# Designing a minibinder for a Cellvibrionales hydrolase

The target is 2-hydroxy-6-oxo-6-phenylhexa-2,4-dienoate hydrolase from Cellvibrionales.

Target sequence: MKINQYDNSKTLFYISGMFAGSWIWDETHPQIPNARHLLVDDALCNIGGNIEEISEKLIEVINELDTPVTLVGNSLGSLIALNIASKIGDKVEGVIISGSAGFGEVDLGITLDRHNPQGMADKLINLVCYDKDRVSDKALTKTAVSFDKNFRNIVRLIRESNSASAGDIMDKIKCPVHAIWGTDDIITPLDETVPVLERFGISPITISECGHSPMFERPDEFAAIINETLAA

Starting minibinder: MKIELRKKFKKEKEPETIERVLNIIKNLIKSFGIKVEILDMSIEYNEDSDTAILSVTIEIDDEDFDDVPDMVEAGGVKYSVNPDN

Backbone model:
């Protein structure tokens, strides 16, 4: 009976959004004791300028791992996780998405200003994380540096995210896909997203009084859902 | 080349929508160094709903086009190229 010894060897591979680094998972992953946690440390805008480029770089990392992975994504990171699963299905045993691009049109309602990177970082973090005052000054400064250094990547990724469709990607995914969504998400609203997810047999688990980043806004509830998913 | 920027909006949001499209144009100039000329601006009101469409036609040098779709669509605005109306 050696199979039960591998329950603690599950590998969760975390893919943050366009702007946020691995810090959005800081209160989540310590509450998931039965897994190895691998986090993409850098914001996606520092890794590449489009979904395919970023996906290819992360696929190289995943192919070098000694185990299959469960991908855990937020926002654009969710769509990249789905794209990866569609391409290397033998390495991906599951995907957990939250606030994913690709299931409806997105409009952030802001304009981008290259000459005010701190102001842009403040606005976007406040939008995606609800309350930028809970984000450390170090994380906000790093986000502003990313806007200054990688402005063109950010513009391209926002454009691609806004109009992305996961439809062709979803048809190629053979592993389970689980969705966790905040009921108050104004960026990827449930009422627009649920009908599209249900076409693919995905029924999202919702978290009340929670916006676009459940892992950051409601980490206890988010972790509990992941623990339950991994136990099944 | 001529590019038409289009944004559908609720009528009560008209000033904010105009400001948003003009700010996209300002940032094409400031952030990408693109020379932009505004040729026309119009609003078409939908009589059957609370919506309208803002259309702004701009002219740019052909060589500057590569960055325009990214910035416009990242701002939530649609575009079309070269309808000679």

Every structure and binding outcome here comes from prediction, and none has been measured.

## The binder's two helices

Q: What happens if we change Asp70 to Ser in the binder's second helix?

A: Predicted binding is weaker. The edit removes a negative charge, but neither version can be placed reliably on the target, so there are no contacts to explain the decline. The starting design remains the incumbent, our best design so far and the basis for the next trial.

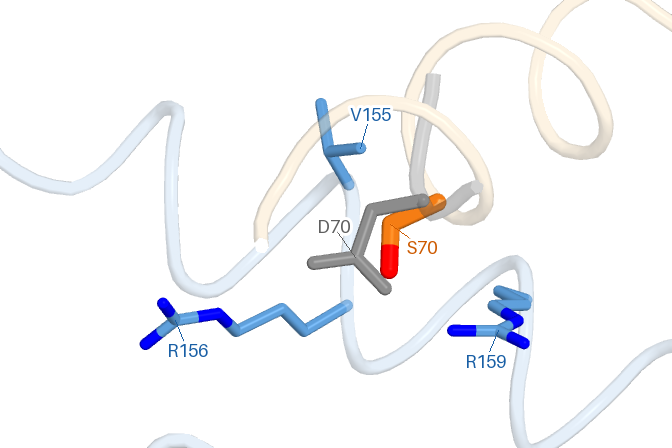
Asp70 to Ser, with the old side chain in gray, the new one in orange, and target Val155, Arg156 and Arg159 in blue. Throughout, dashed lines are the polar contacts of just the one model drawn; only those that persist from model to model count as bonds in the text.

Q: In the first helix, Lys30 to Arg swaps one positive side chain for another. Does it matter?

A: Yes, it is predicted to boost binding. The binder now settles into a defined position, where Arg30 forms a salt bridge with target Asp113, rests against target His115 and shares a backbone hydrogen bond with it. Since the charge is unchanged, arginine's longer reach and flat guanidinium group probably make the difference. Arg30 is carried forward.

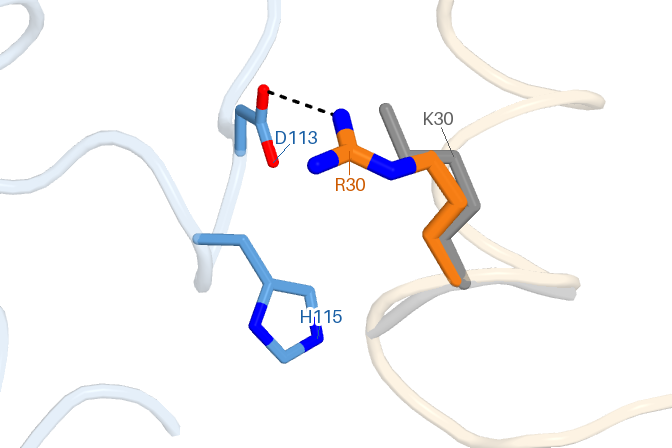
Lys30 to Arg, beside target Asp113 and His115.

Q: What about Arg30 to His, together with Asp67 to Ala in the second helix?

A: The modelled interface deteriorates sharply. In the incumbent, Arg30 pairs with target Asp113 and Asp67 with target Arg152, whereas the variant has no dependable placement. Histidine is shorter and mostly neutral, and alanine has no charge, so losing these salt bridges is a likely cause. We cannot divide the blame, and neither edit is kept.

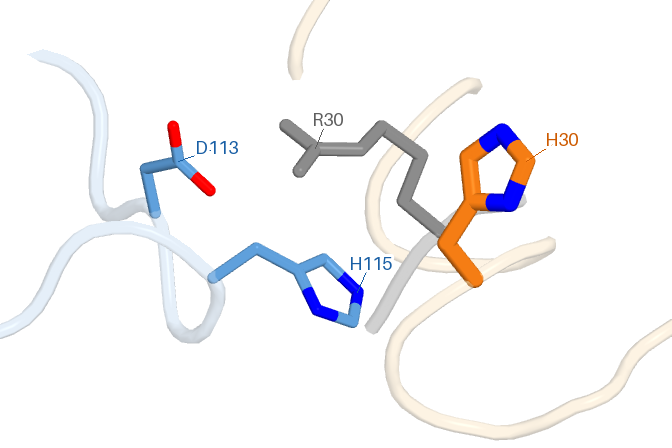
Arg30 to His, with target Asp113 and His115.

Q: Phe32 to Tyr adds just a hydroxyl to a ring on the first helix. What follows?

A: The variant is much less likely to bind, by the model. Phe32 lies against target Phe151 and Arg152, but with tyrosine the binder's position becomes uncertain. The contacts do not reveal why so small an addition costs so much. The incumbent stands.

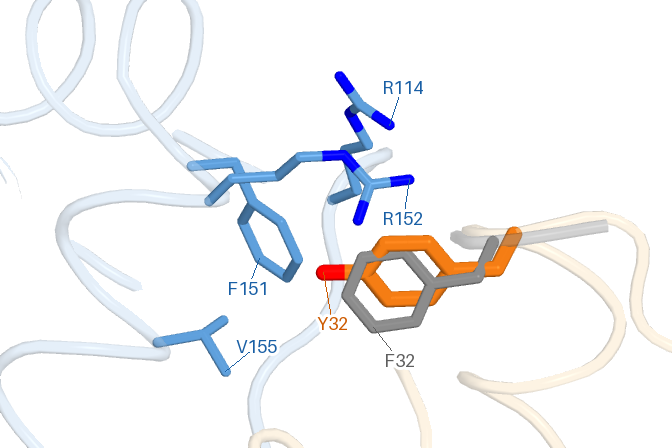
Phe32 to Tyr, laid onto the earlier design's pose, near target Arg114, Phe151, Arg152 and Val155.

Q: Suppose Phe32 to Tyr comes with Glu14 to Leu and Leu28 to Val in the first helix, and Pro69 to Val in the second. What then?

A: Predicted binding is far stronger. Tyr32 meets target Phe151 and Arg152 just as phenylalanine does. Binder positions 14 and 28 have no lasting contact before or after, and position 69 only grazes target Arg159 either way.

The contacts therefore leave the gain unexplained. Perhaps replacing proline, which lacks a backbone NH, steadies the second helix, or the smaller Val28 makes room for tyrosine. No single edit can take the credit, but an edit that fails alone can evidently belong to a successful set. All four enter the incumbent.

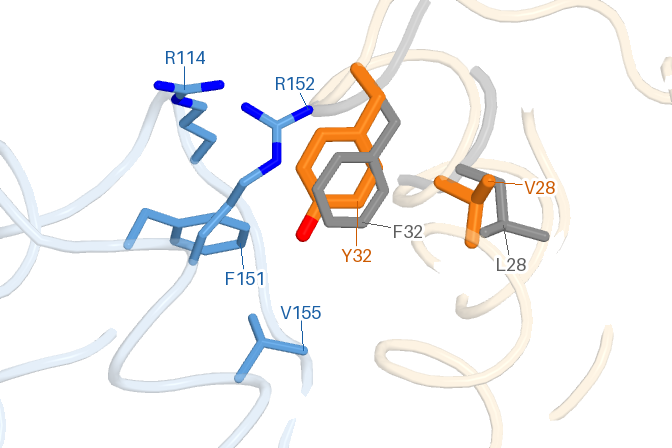
Phe32 to Tyr and Leu28 to Val, with target Arg114, Phe151, Arg152 and Val155.

## Around binder position 20

Q: Earlier in the first helix, how does Arg20 to Thr fare?

A: It is predicted to diminish binding. Arg20 forms a salt bridge with Asp107 in a target loop, while Thr20 makes no consistent contact. The short, branched side chain seems unable to span the gap, so nothing replaces the lost interaction. The edit is dropped.

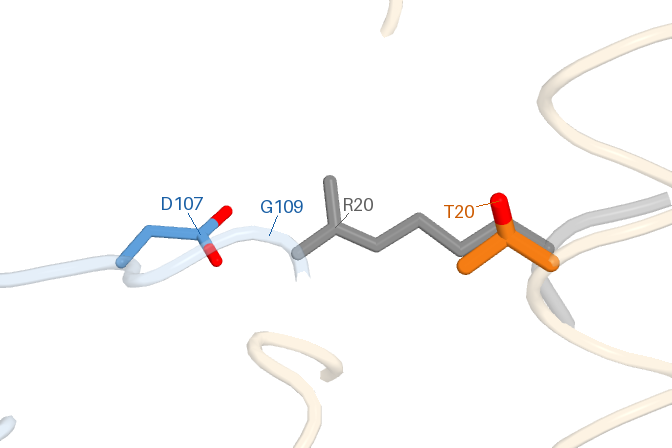
Arg20 to Thr, near target Asp107 and Gly109.

Q: And Arg20 to Tyr, paired with Asn23 to Glu a turn along the helix?

A: The modelled interface improves. Position 20 again gives up target Asp107, but tyrosine lies along target Gly109, Ile110 and Thr111 and hydrogen-bonds to the Ile110 backbone. Glu23 also leans on target Thr111, where Asn23 has no regular partner. A broad ring plausibly suits a stretch where glycine leaves the backbone exposed, though this trial does not separate the edits. Both are carried forward.

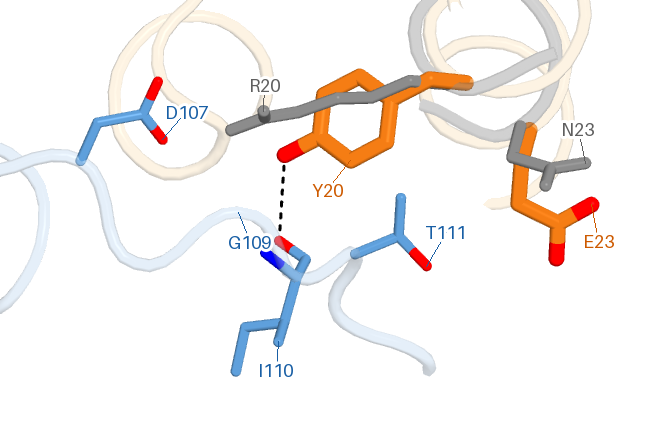
Arg20 to Tyr and Asn23 to Glu, with target Asp107, Gly109, Ile110 and Thr111.

Q: What do we get from Tyr20 to Phe and Ser31 to Gln in the first helix, plus Ala74 to Gly in the second?

A: Predicted binding is about the same. In the incumbent, Tyr20 holds the target loop, Ser31 hydrogen-bonds with target Arg114 and nestles against it and Phe151, and Ala74 meets target Ile158, Arg159 and Asn162. None of the replacements keeps a stable contact, and the binder sits differently. We are comparing different arrangements, so the tie does not show that the old contacts are dispensable. The incumbent stays.

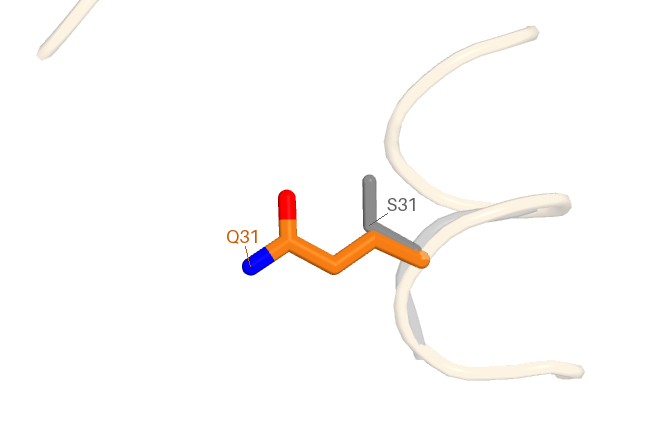
Ser31 to Gln, with the old binder laid onto the new pose and no target residue close enough to draw.

## The helical face and the first strand

Q: Back on the first helix, what does Tyr32 to Gly do?

A: This variant is expected to be a much weaker binder. Packing against target Phe151 and Arg152 disappears, and binder Met71 also loses target Val155. The ring probably supports a shared hydrophobic patch in this arrangement, and flexible glycine may loosen the helix too. Tyr32 stays.

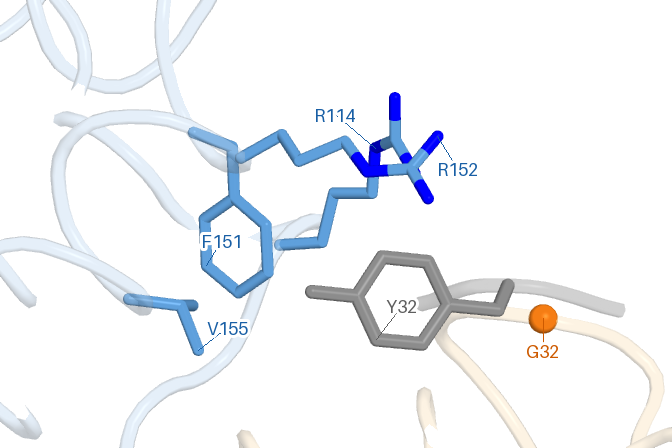
Tyr32 to Gly, with target Arg114, Phe151, Arg152 and Val155.

Q: How does the design respond to Leu5 to Ile in its first strand?

A: The modelled interface is essentially unchanged. Neither residue engages the target, and the two are alike in size and hydrophobicity, which fits a neutral result. The incumbent keeps Leu5.

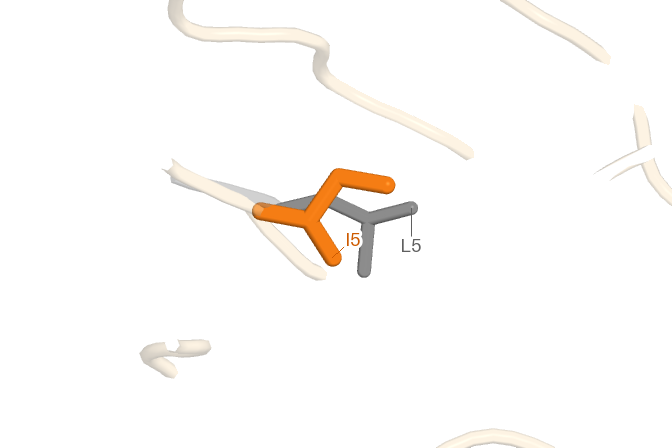
Leu5 to Ile, with no target residue near enough to show.

Q: Take one edit on each helix, Asn27 to Phe and Glu73 to Asn. Which way does it go?

A: Predicted binding is far weaker. Asn27 hydrogen-bonds to target Thr111 and the Leu112 backbone while touching Leu112 and Asp113. Glu73 has a salt bridge with target Arg159 and a backbone hydrogen bond with Asn162. After the edits, no reliable complex emerges. A bulky ring may crowd the loop, the lost charge may matter, or both. Neither edit is kept.

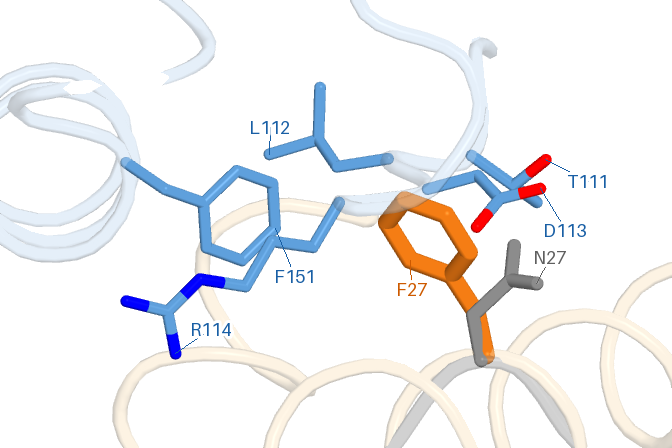
Asn27 to Phe, laid onto the earlier design's pose, beside target Thr111, Leu112, Asp113, Arg114 and Phe151.

Q: What if Tyr32 to Phe accompanies Asp67 to Tyr, Glu73 to Ser and Ala74 to Lys on the second helix?

A: The set is predicted to diminish binding greatly, and the binder no longer has a clear position. The edits remove the acids that pair with target Arg152 and Arg159, and put a long, positive lysine where alanine fits against target Ile158 and Arg159. Charge mismatch is a reasonable inference. Phe32 is a less obvious suspect, since it contacts target Phe151 and Arg152 in an earlier incumbent. All four edits are discarded.

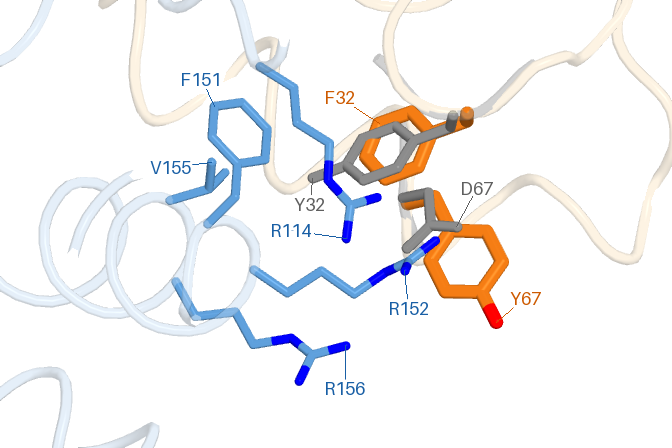
Tyr32 to Phe and Asp67 to Tyr, laid onto the earlier design's pose, near target Phe151, Arg152, Val155 and Arg156.

Q: Where does Tyr32 to Gln lead when combined with Met71 to Ala in the second helix?

A: By the model, the variant is about as likely to bind as the incumbent. Tyr32 covers target Phe151 and Arg152, and Met71 reaches target Leu112, Phe151 and Val155. Neither replacement holds a contact, and the binder adopts another orientation, which may offset the lost packing. The incumbent is retained.

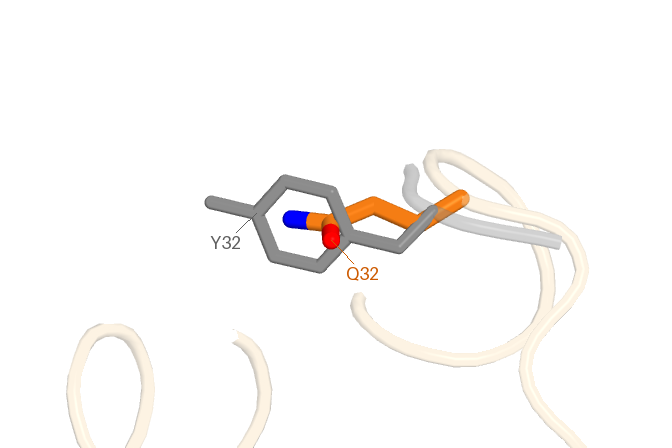
Tyr32 to Gln, with the old binder laid onto the new pose and no target residue within drawing range.

## Between the target's loop and helix

Q: Consider Lys26 to Arg and Asn27 to Gln in the first helix, with Lys35 to Pro in the loop after it. What should we expect?

A: This design is expected to be a stronger binder. Gln27 still touches target Leu112 and Asp113 but lacks asparagine's hydrogen bonds, and binder Met71 loses target Leu112. Binder positions 26 and 35 have no persistent contact in either version. The contacts do not account for the gain, though proline might stiffen the binder's loop. All three edits are carried forward.

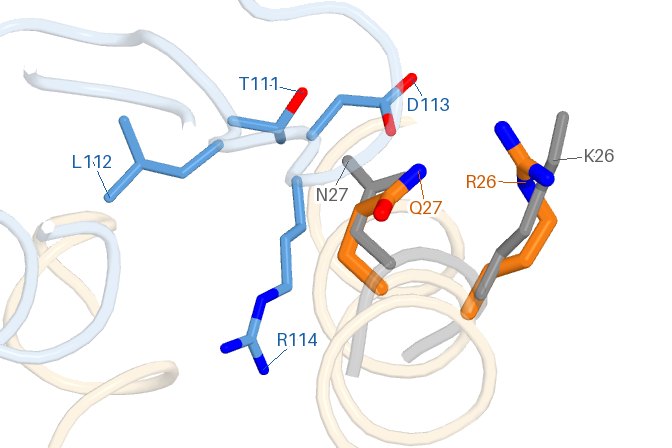
Asn27 to Gln and Lys26 to Arg, with target Thr111, Leu112, Asp113 and Arg114.

Q: What is the effect of Gly75 to Thr in the second helix?

A: The modelled interface deteriorates severely. Gly75 only brushes target Asp107 and Ile110, and threonine adds a glancing touch on Thr111. Elsewhere, binder Met71 trades target Val155 for Leu112, and binder Glu73 loses its backbone hydrogen bond with target Asn162. The added bulk appears to nudge the binder's helix out of line with the target's. Gly75 stays.

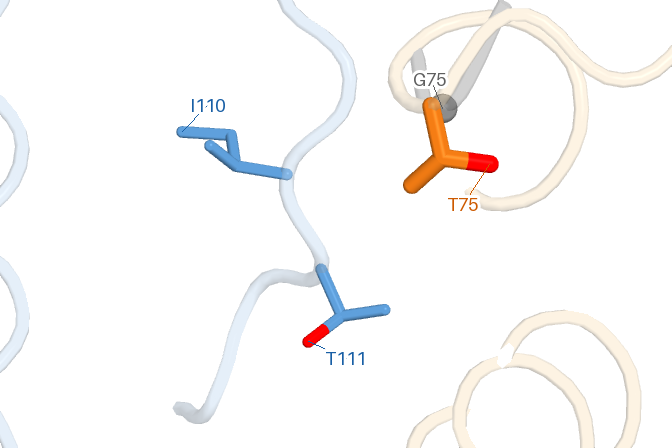
Gly75 to Thr, beside target Ile110 and Thr111.

Q: How about Glu23 to Lys on the first helix, with Asp67 to Glu and Glu73 to Asn on the second?

A: Binding becomes far less likely, by the model. In the incumbent, Glu23 rests on target Thr111, while Asp67 and Glu73 pair with target Arg152 and Arg159. The variant cannot be positioned with confidence. Glu67 preserves its charge, but the other edits make the binder more positive, which probably suits this arginine-rich site poorly. Every trial that replaces Glu73 fares badly, although none changes it alone. The incumbent holds.

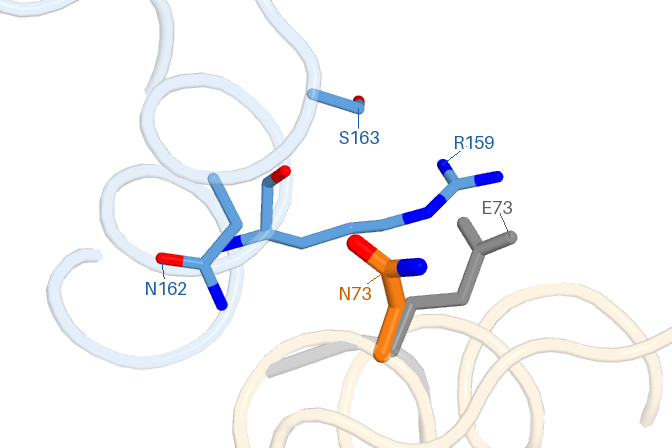
Glu73 to Asn, with target Arg159, Asn162 and Ser163.

Q: What comes of Tyr20 to Val and Ile24 to Leu, a turn apart on the first helix?

A: Predicted binding is much weaker. Tyr20's packing along the target loop and its hydrogen bond vanish, and Val20 and Leu24 merely skim target Thr111, which Ile24 sits firmly against. Binder Gln27 shifts from target Leu112 to Thr111, and binder Val69 gains packing with target Arg159. Like threonine, valine may be too short for position 20, but Leu24 could contribute as well. Neither edit is kept.

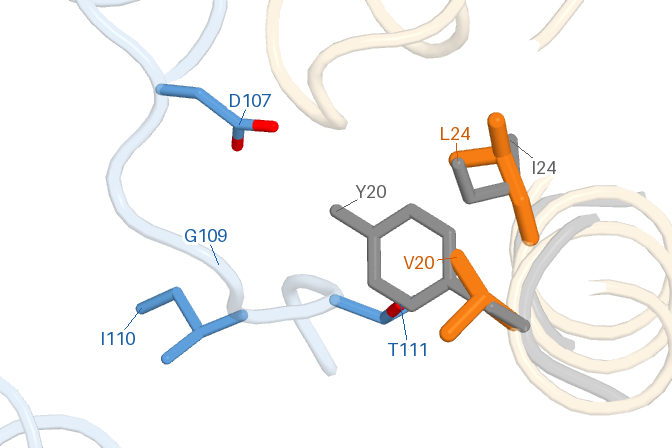
Tyr20 to Val and Ile24 to Leu, with target Asp107, Gly109, Ile110 and Thr111.

## The whole interface

The best design overall carries Glu14 to Leu, Arg20 to Tyr, Asn23 to Glu, Lys26 to Arg, Asn27 to Gln, Leu28 to Val, Lys30 to Arg, Phe32 to Tyr, Lys35 to Pro and Pro69 to Val. Its interface is modelled with confidence, and its predicted binding is far stronger than the starting design's.

Final sequence: MKIELRKKFKKEKLPETIEYVLEIIRQVIRSYGIPVEILDMSIEYNEDSDTAILSVTIEIDDEDFDDVVDMVEAGGVKYSVNPDN

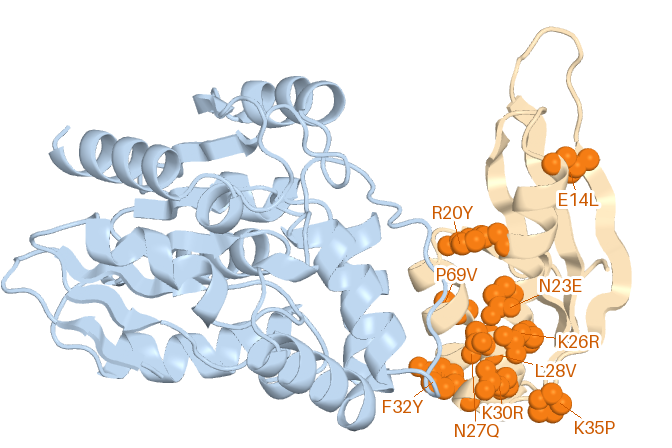
The final complex, with the target in pale blue, the binder in pale orange, and side chains that differ from the start as orange spheres.

Along the target's loop, the predictions favor side chains with reach: Tyr20 against target Gly109 to Thr111, and Arg30 against target Asp113 and His115. Binder Glu23, Ile24 and Gln27 pack between them, and Ser31 hydrogen-bonds with target Arg114. From the binder's strands, Lys7 and Lys78 pair with target Asp107 and Glu105, though no trial tests them.

Against the target's helix, they favor hydrophobic packing bordered by acids. The binder's aromatic Tyr32, flexible Met71 and small Ala74 together cover target Phe151, Val155 and Ile158, while its Asp67, Asp70 and Glu73 answer target Arg152, Arg156 and Arg159.

In this arrangement, the predictions argue against removing those acids, putting short, branched residues at binder position 20, stripping position 32 down to glycine, or filling the space at Gly75 with threonine. Much of this evidence comes from combined edits, so these preferences are expected to depend on the surrounding sequence.